The nanobody covers a surface of RsfS, the bacterial ribosomal silencing factor, made of strands, adjoining loops and a helical stretch, where aromatic and aliphatic side chains lie among charged ones. All structures and binding outcomes here come from computation, not from measurement.

Target sequence: MTSDELVKKIADLALDKKAKQITILNLKEIIDYADYFILMTGESSLQIKAISDHIEDELAKQGIKAYSKEGYDYLRWVLLDYVDVVVHIFNHETREFYGIERLYADAKMELITEEEL

Starting nanobody: QVQLQESGGGLVQPGGSLRLSCSASGSLSSINDVGWYRQALGKQRELVANIDSAGDTYYIDSVKGRFTISRDNAKNMVYLQMNSLKPEDTAVYFCNALKVEFSGRIHLSDYWGQGTQVTVSS

Residues are numbered sequentially along each chain, not by an antibody scheme. Edits always refer to the binder, and each variant is built on and compared with the current lead, the best design so far.

## Variant 1

With Val100→Pro in CDR3, binding is predicted to strengthen. Proline keeps valine's contacts with target Trp77 and Tyr98, while binder Asn32 gains hydrogen bonds to target Thr94 and Tyr98 and contact with Phe97. Proline restricts the backbone, which may help position the neighbouring loops. This variant becomes the current lead.

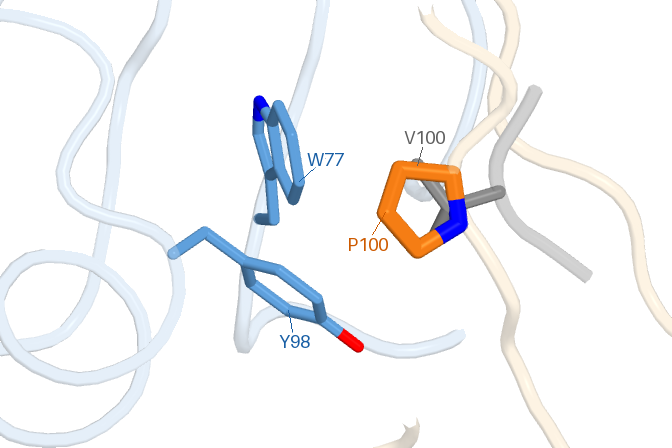
Val100→Pro beside target Trp77 and Tyr98, with the old side chain gray, the new one orange and target residues blue. Here and below, any dashes link polar atoms that lie close in one sampled model; the text counts only contacts that most of the models share.

## Variant 2

For Ser29→Asn in CDR1 with Arg105→Gly and Leu108→Ile in CDR3, predicted binding gets much worse. The complex cannot be modelled reliably. In the lead, Arg105 forms a salt bridge with target Asp81, and Leu108 rests against target Glu70, Trp77 and Leu79. Glycine cannot supply that bridge, but no single edit can be blamed.

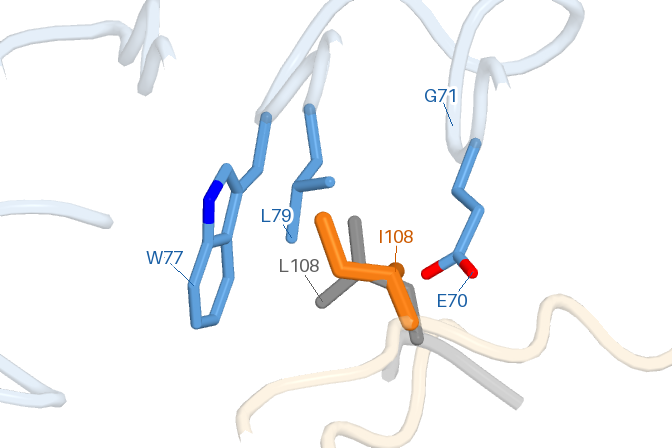
Leu108→Ile near target Glu70, Trp77 and Leu79.

## Variant 3

Introduced into CDR2, Asp52→Asn produces no net change in predicted binding. Aspartate only grazes target Glu93, whereas the neutral amide hydrogen-bonds to it, as binder Asn32 now does too. These contacts look favorable but bring no clear gain, and the lead stands.

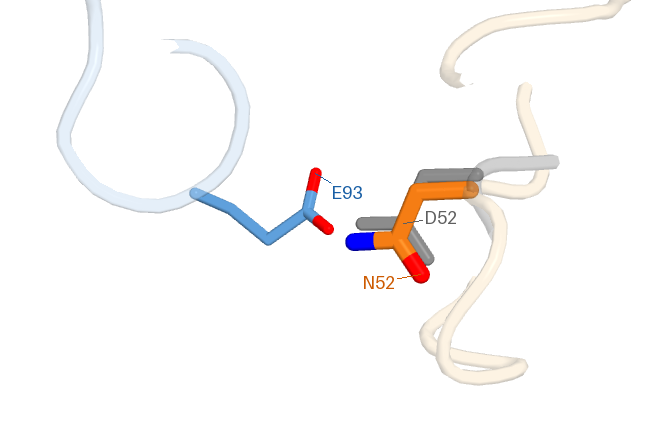
Asp52→Asn beside target Glu93.

## Variant 4

Ile31→Asp with Asn32→Ile, both in CDR1, seems to hurt modelled binding badly. Neither new residue holds a steady contact. Ile31 was marginal, but Asn32 bonded to target Thr94 and Tyr98 and lay against Phe97. Losing its amide is a plausible cause, though the edits are not separated.

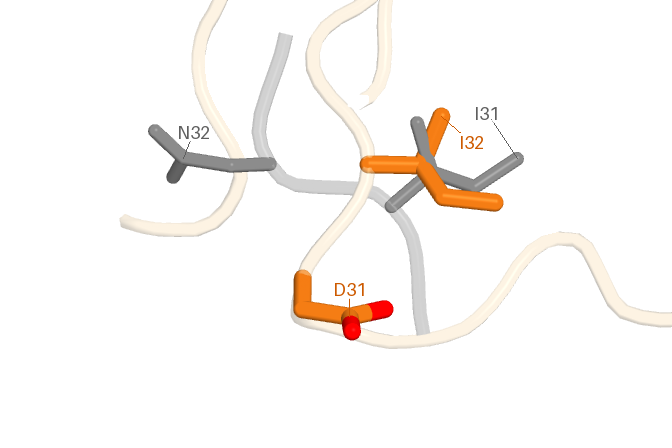
Ile31→Asp and Asn32→Ile, with the old binder laid onto the new pose and no target residue close enough to draw.

## Variant 5

When Asp52→Asn and Ser53→Asn are applied together in CDR2, binding is expected to strengthen. Binder Asn52 and Asn32 again bond to target Glu93, and Asn53 touches target Phe97 as serine did. Since Asp52→Asn alone changed little, the gain seems to need Asn53, alone or in combination, though the contacts do not show why. Both edits enter the current lead.

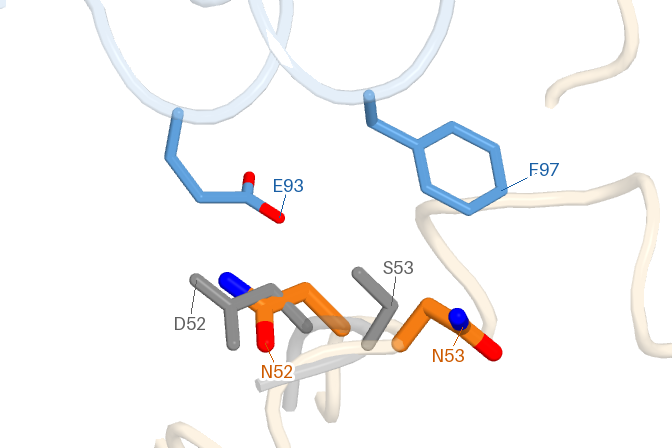
Asp52→Asn and Ser53→Asn beside target Glu93 and Phe97.

## Variant 6

With Ser29→Gly, Asn53→Gln and Leu108→Arg, one in each CDR, predicted binding gets far worse. No dependable binding arrangement emerges. Leu108 lay against target Glu70 and Trp77, and a long, charged arginine may fit poorly there despite the nearby acid. The other edits could also contribute.

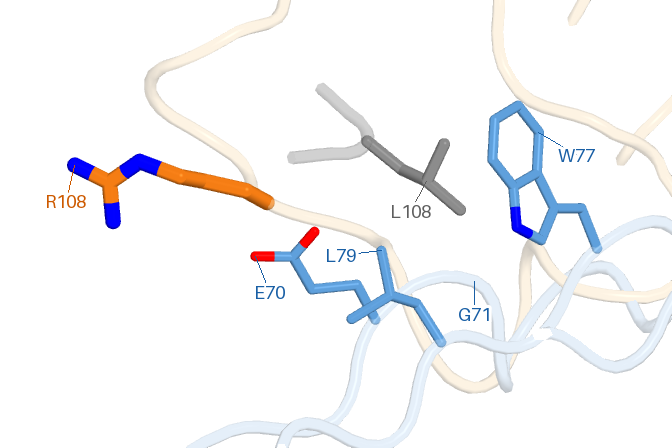
Leu108→Arg, laid onto the earlier pose, near target Glu70, Trp77 and Leu79.

## Variant 7

In CDR3, Pro100→Asn produces a large loss in predicted binding. The binder's placement becomes uncertain. Proline sat against target Trp77 and Tyr98, and asparagine probably offers these rings a poorer surface while also freeing the backbone.

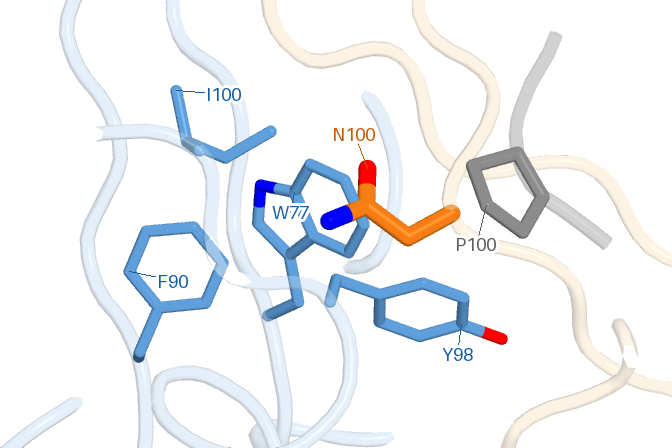
Pro100→Asn, laid onto the earlier pose, near target Trp77 and Tyr98.

## Variant 8

Phe102→Leu in CDR3 seems not to matter much for predicted binding. Phenylalanine reaches target Trp77, Tyr98, Ile100 and Leu103, while leucine retains only Leu103. That broader coverage appears dispensable here, but the edit offers no advantage and is not kept.

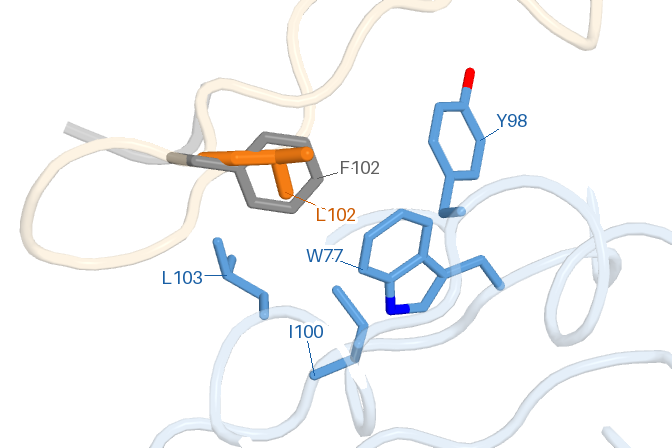
Phe102→Leu among target Trp77, Tyr98, Ile100 and Leu103.

## Variant 9

When Asn50→Gln is applied in CDR2, binding is expected to stay about the same. The longer amide turns a glancing contact with target Arg76 into a hydrogen bond. Such a bond may merely replace one to water, and the lead is unchanged.

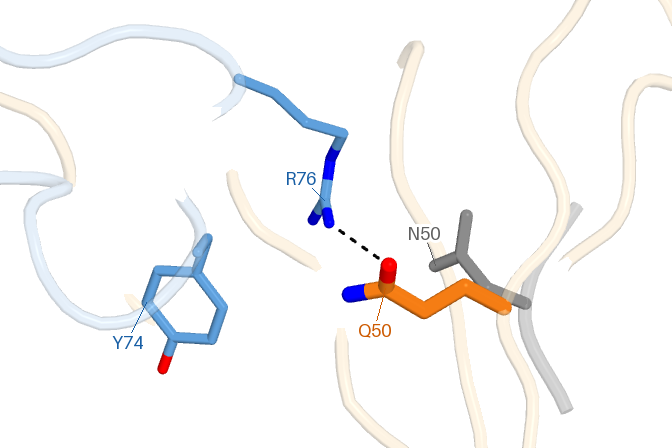
Asn50→Gln near target Tyr74 and Arg76.

## Variant 10

As for Asn32→Tyr in CDR1, predicted binding gets much worse. Asparagine bonded to target Glu93 and Tyr98 and touched Phe97; tyrosine only brushes Tyr98. Binder Asn52 also loses its bond to Glu93. This lone edit suggests that the site needs a compact polar residue, in keeping with variant 4.

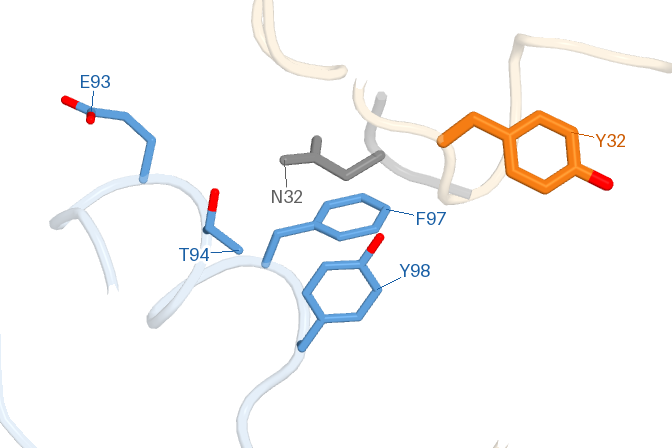
Asn32→Tyr near target Glu93, Thr94, Phe97 and Tyr98.

## Variant 11

Together, Gly55→Arg in CDR2 and Phe102→Trp and Gly104→Tyr in CDR3 produce a large gain in predicted binding. Arg55 has no steady target contact. Trp102 keeps target Tyr98, Ile100 and Leu103 but leaves Trp77, and Tyr104 only skims target Tyr33, to which glycine's backbone had bonded.

Elsewhere, binder Asp33 and Gly35 engage target Tyr74, and framework Tyr37 bonds to target Asp73. The binder may be seating itself better, but no edit can be singled out. All three enter the current lead.

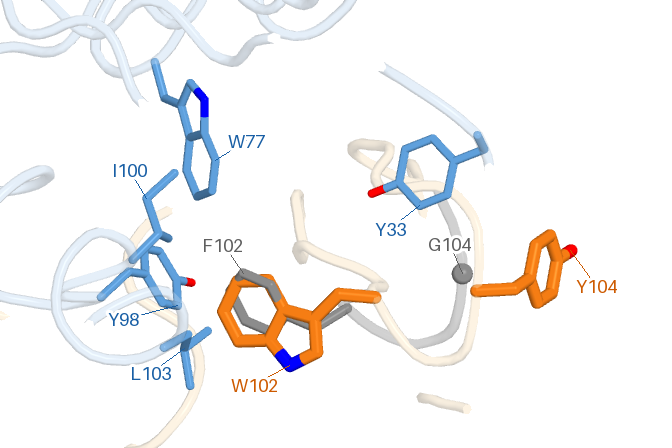
Phe102→Trp and Gly104→Tyr near target Tyr33, Tyr98, Ile100 and Leu103.

## Variant 12

Arg105→Ser in CDR3 seems to hurt modelled binding severely. Serine still touches target Tyr33 but loses the salt bridge to Asp81 and the hydrogen bonds to the backbone of Tyr33 and Val83. The contacts newly gained in variant 11 also vanish. Arginine's reach and charge probably anchor this loop, which fits variant 2.

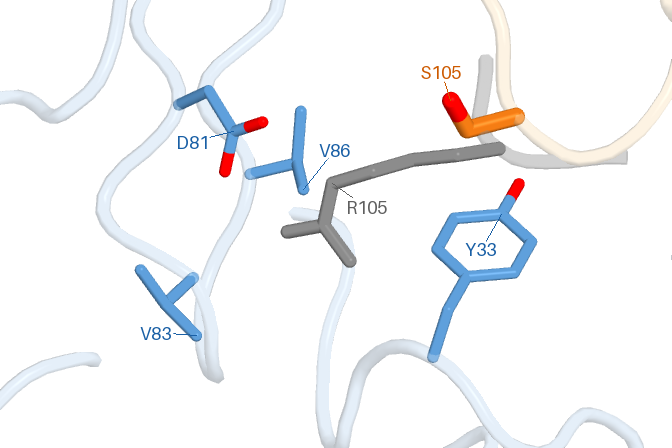
Arg105→Ser near target Tyr33, Asp81 and Val83.

## Variant 13

When Asn52→Asp and Asn53→Ile in CDR2 join Ile106→Tyr in CDR3, binding is expected to weaken sharply. Asp52 trades the bond to target Glu93 for a salt bridge with Arg76, and Ile53 still touches target Phe97. Tyr106 keeps target Phe37 and His88 but exchanges Leu79 for Trp77 and Ile100. Binder Asn32 loses Glu93, and Trp102 loses target Tyr98. Either a disrupted polar network or the bulkier ring could be responsible.

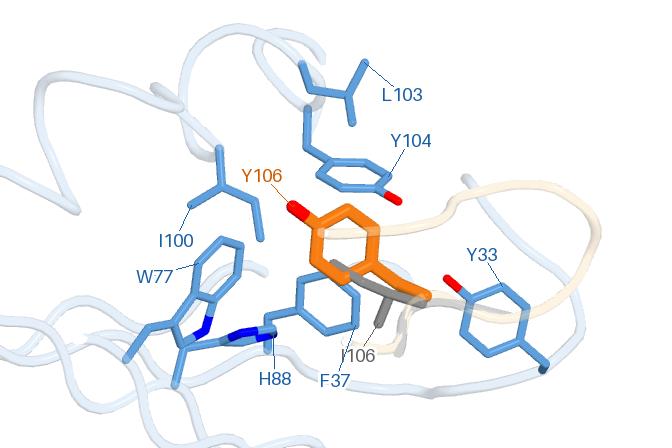
Ile106→Tyr near target Phe37, Trp77, His88 and Ile100.

## Variant 14

With Val34→Ile in CDR1, predicted binding gets far worse. Valine's faint contact with target Tyr74 disappears, which hardly explains so large a drop. Binder Tyr37 and Trp102 also lose packing against target Asp73 and Tyr98, respectively, so the added bulk may act indirectly by shifting the loops.

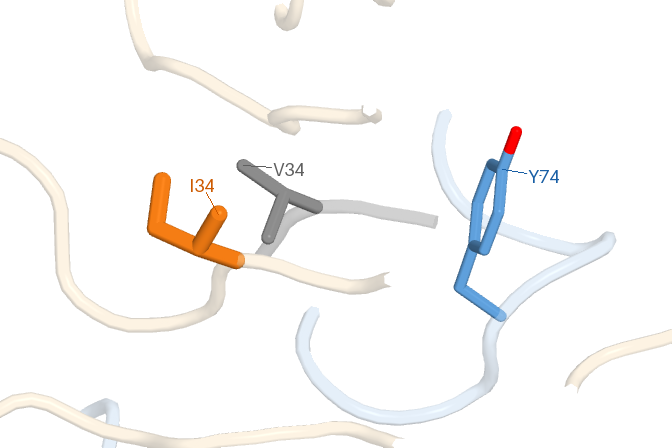
Val34→Ile near target Tyr74.

## Variant 15

Introduced into CDR1, Asp33→Glu produces a large loss in predicted binding. The salt bridge with target Arg76 survives, but the longer side chain loses target Tyr74 and brings its negative charge close to target Glu93. Binder Gly35 loses its bond to Tyr74 as well. Length appears to matter even when charge is preserved.

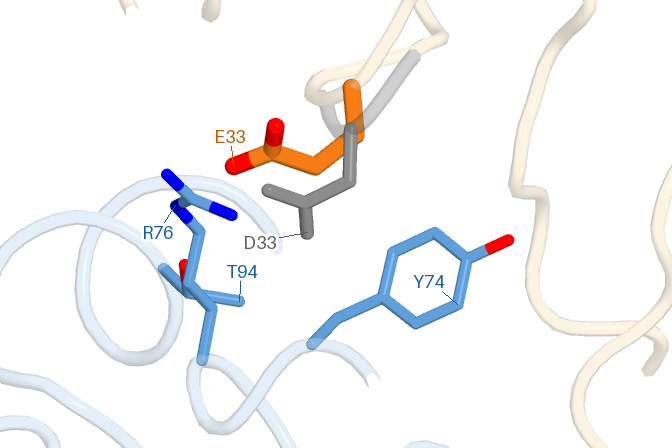
Asp33→Glu near target Tyr74 and Arg76.

## Variant 16

Pro100→Met in CDR3 seems to hurt predicted binding greatly. The model finds no convincing arrangement to replace proline's fit against target Trp77 and Tyr98. Methionine is nonpolar, so hydrophobicity alone appears insufficient. Taken with valine and asparagine, it points to a preference for a compact, rigid residue.

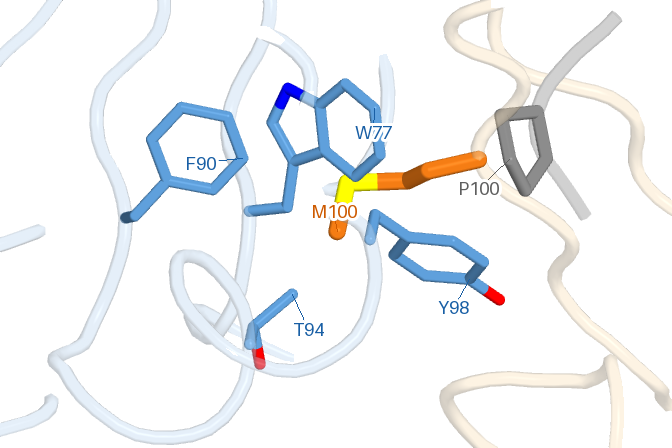
Pro100→Met, laid onto the earlier pose, near target Trp77 and Tyr98.

## The resulting design

Variant 11 is the best overall, with a confidently modelled interface and much better predicted binding than the start. It carries Asp52→Asn, Ser53→Asn, Gly55→Arg, Val100→Pro, Phe102→Trp and Gly104→Tyr.

Final nanobody: QVQLQESGGGLVQPGGSLRLSCSASGSLSSINDVGWYRQALGKQRELVANINNARDTYYIDSVKGRFTISRDNAKNMVYLQMNSLKPEDTAVYFCNALKPEWSYRIHLSDYWGQGTQVTVSS

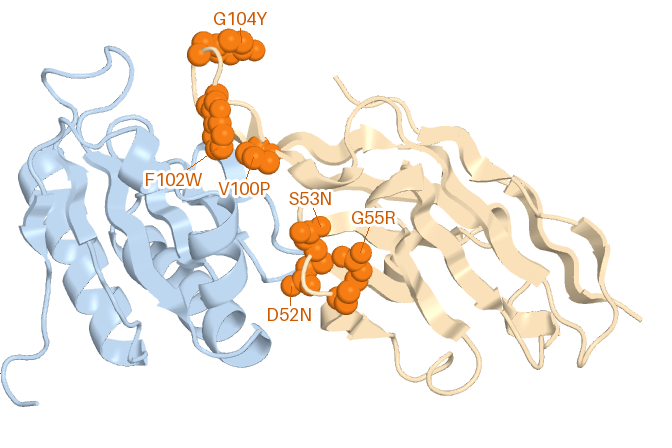
The final complex, with the target pale blue, the binder pale orange and side chains that differ from the start as orange spheres.

## What this target wants

The predictions favor a CDR3 with rigid Pro100 against target Trp77 and Tyr98, and long, positive Arg105 reaching target Asp81. Binder Trp102, Ile106 and Leu108 cover the nonpolar surface around them. Position 102 tolerates leucine in place of phenylalanine, while edits at 106 and 108 were tested only in combinations.

In CDR1 and CDR2, the predictions favor short polar side chains: Asn32 and the Asn52–Asn53 pair facing target Glu93 and Phe97, and Asp33 beside target Tyr74 and Arg76. Arg55 and Tyr104 belong to the best combination, but their separate value is unknown.

The predictions argue against a bulky ring at binder position 32, enlarging 33 or 34, replacing Pro100 with a flexible residue, and shortening Arg105. An added hydrogen bond alone need not improve predicted binding, and even a conservative edit can disturb contacts across the interface.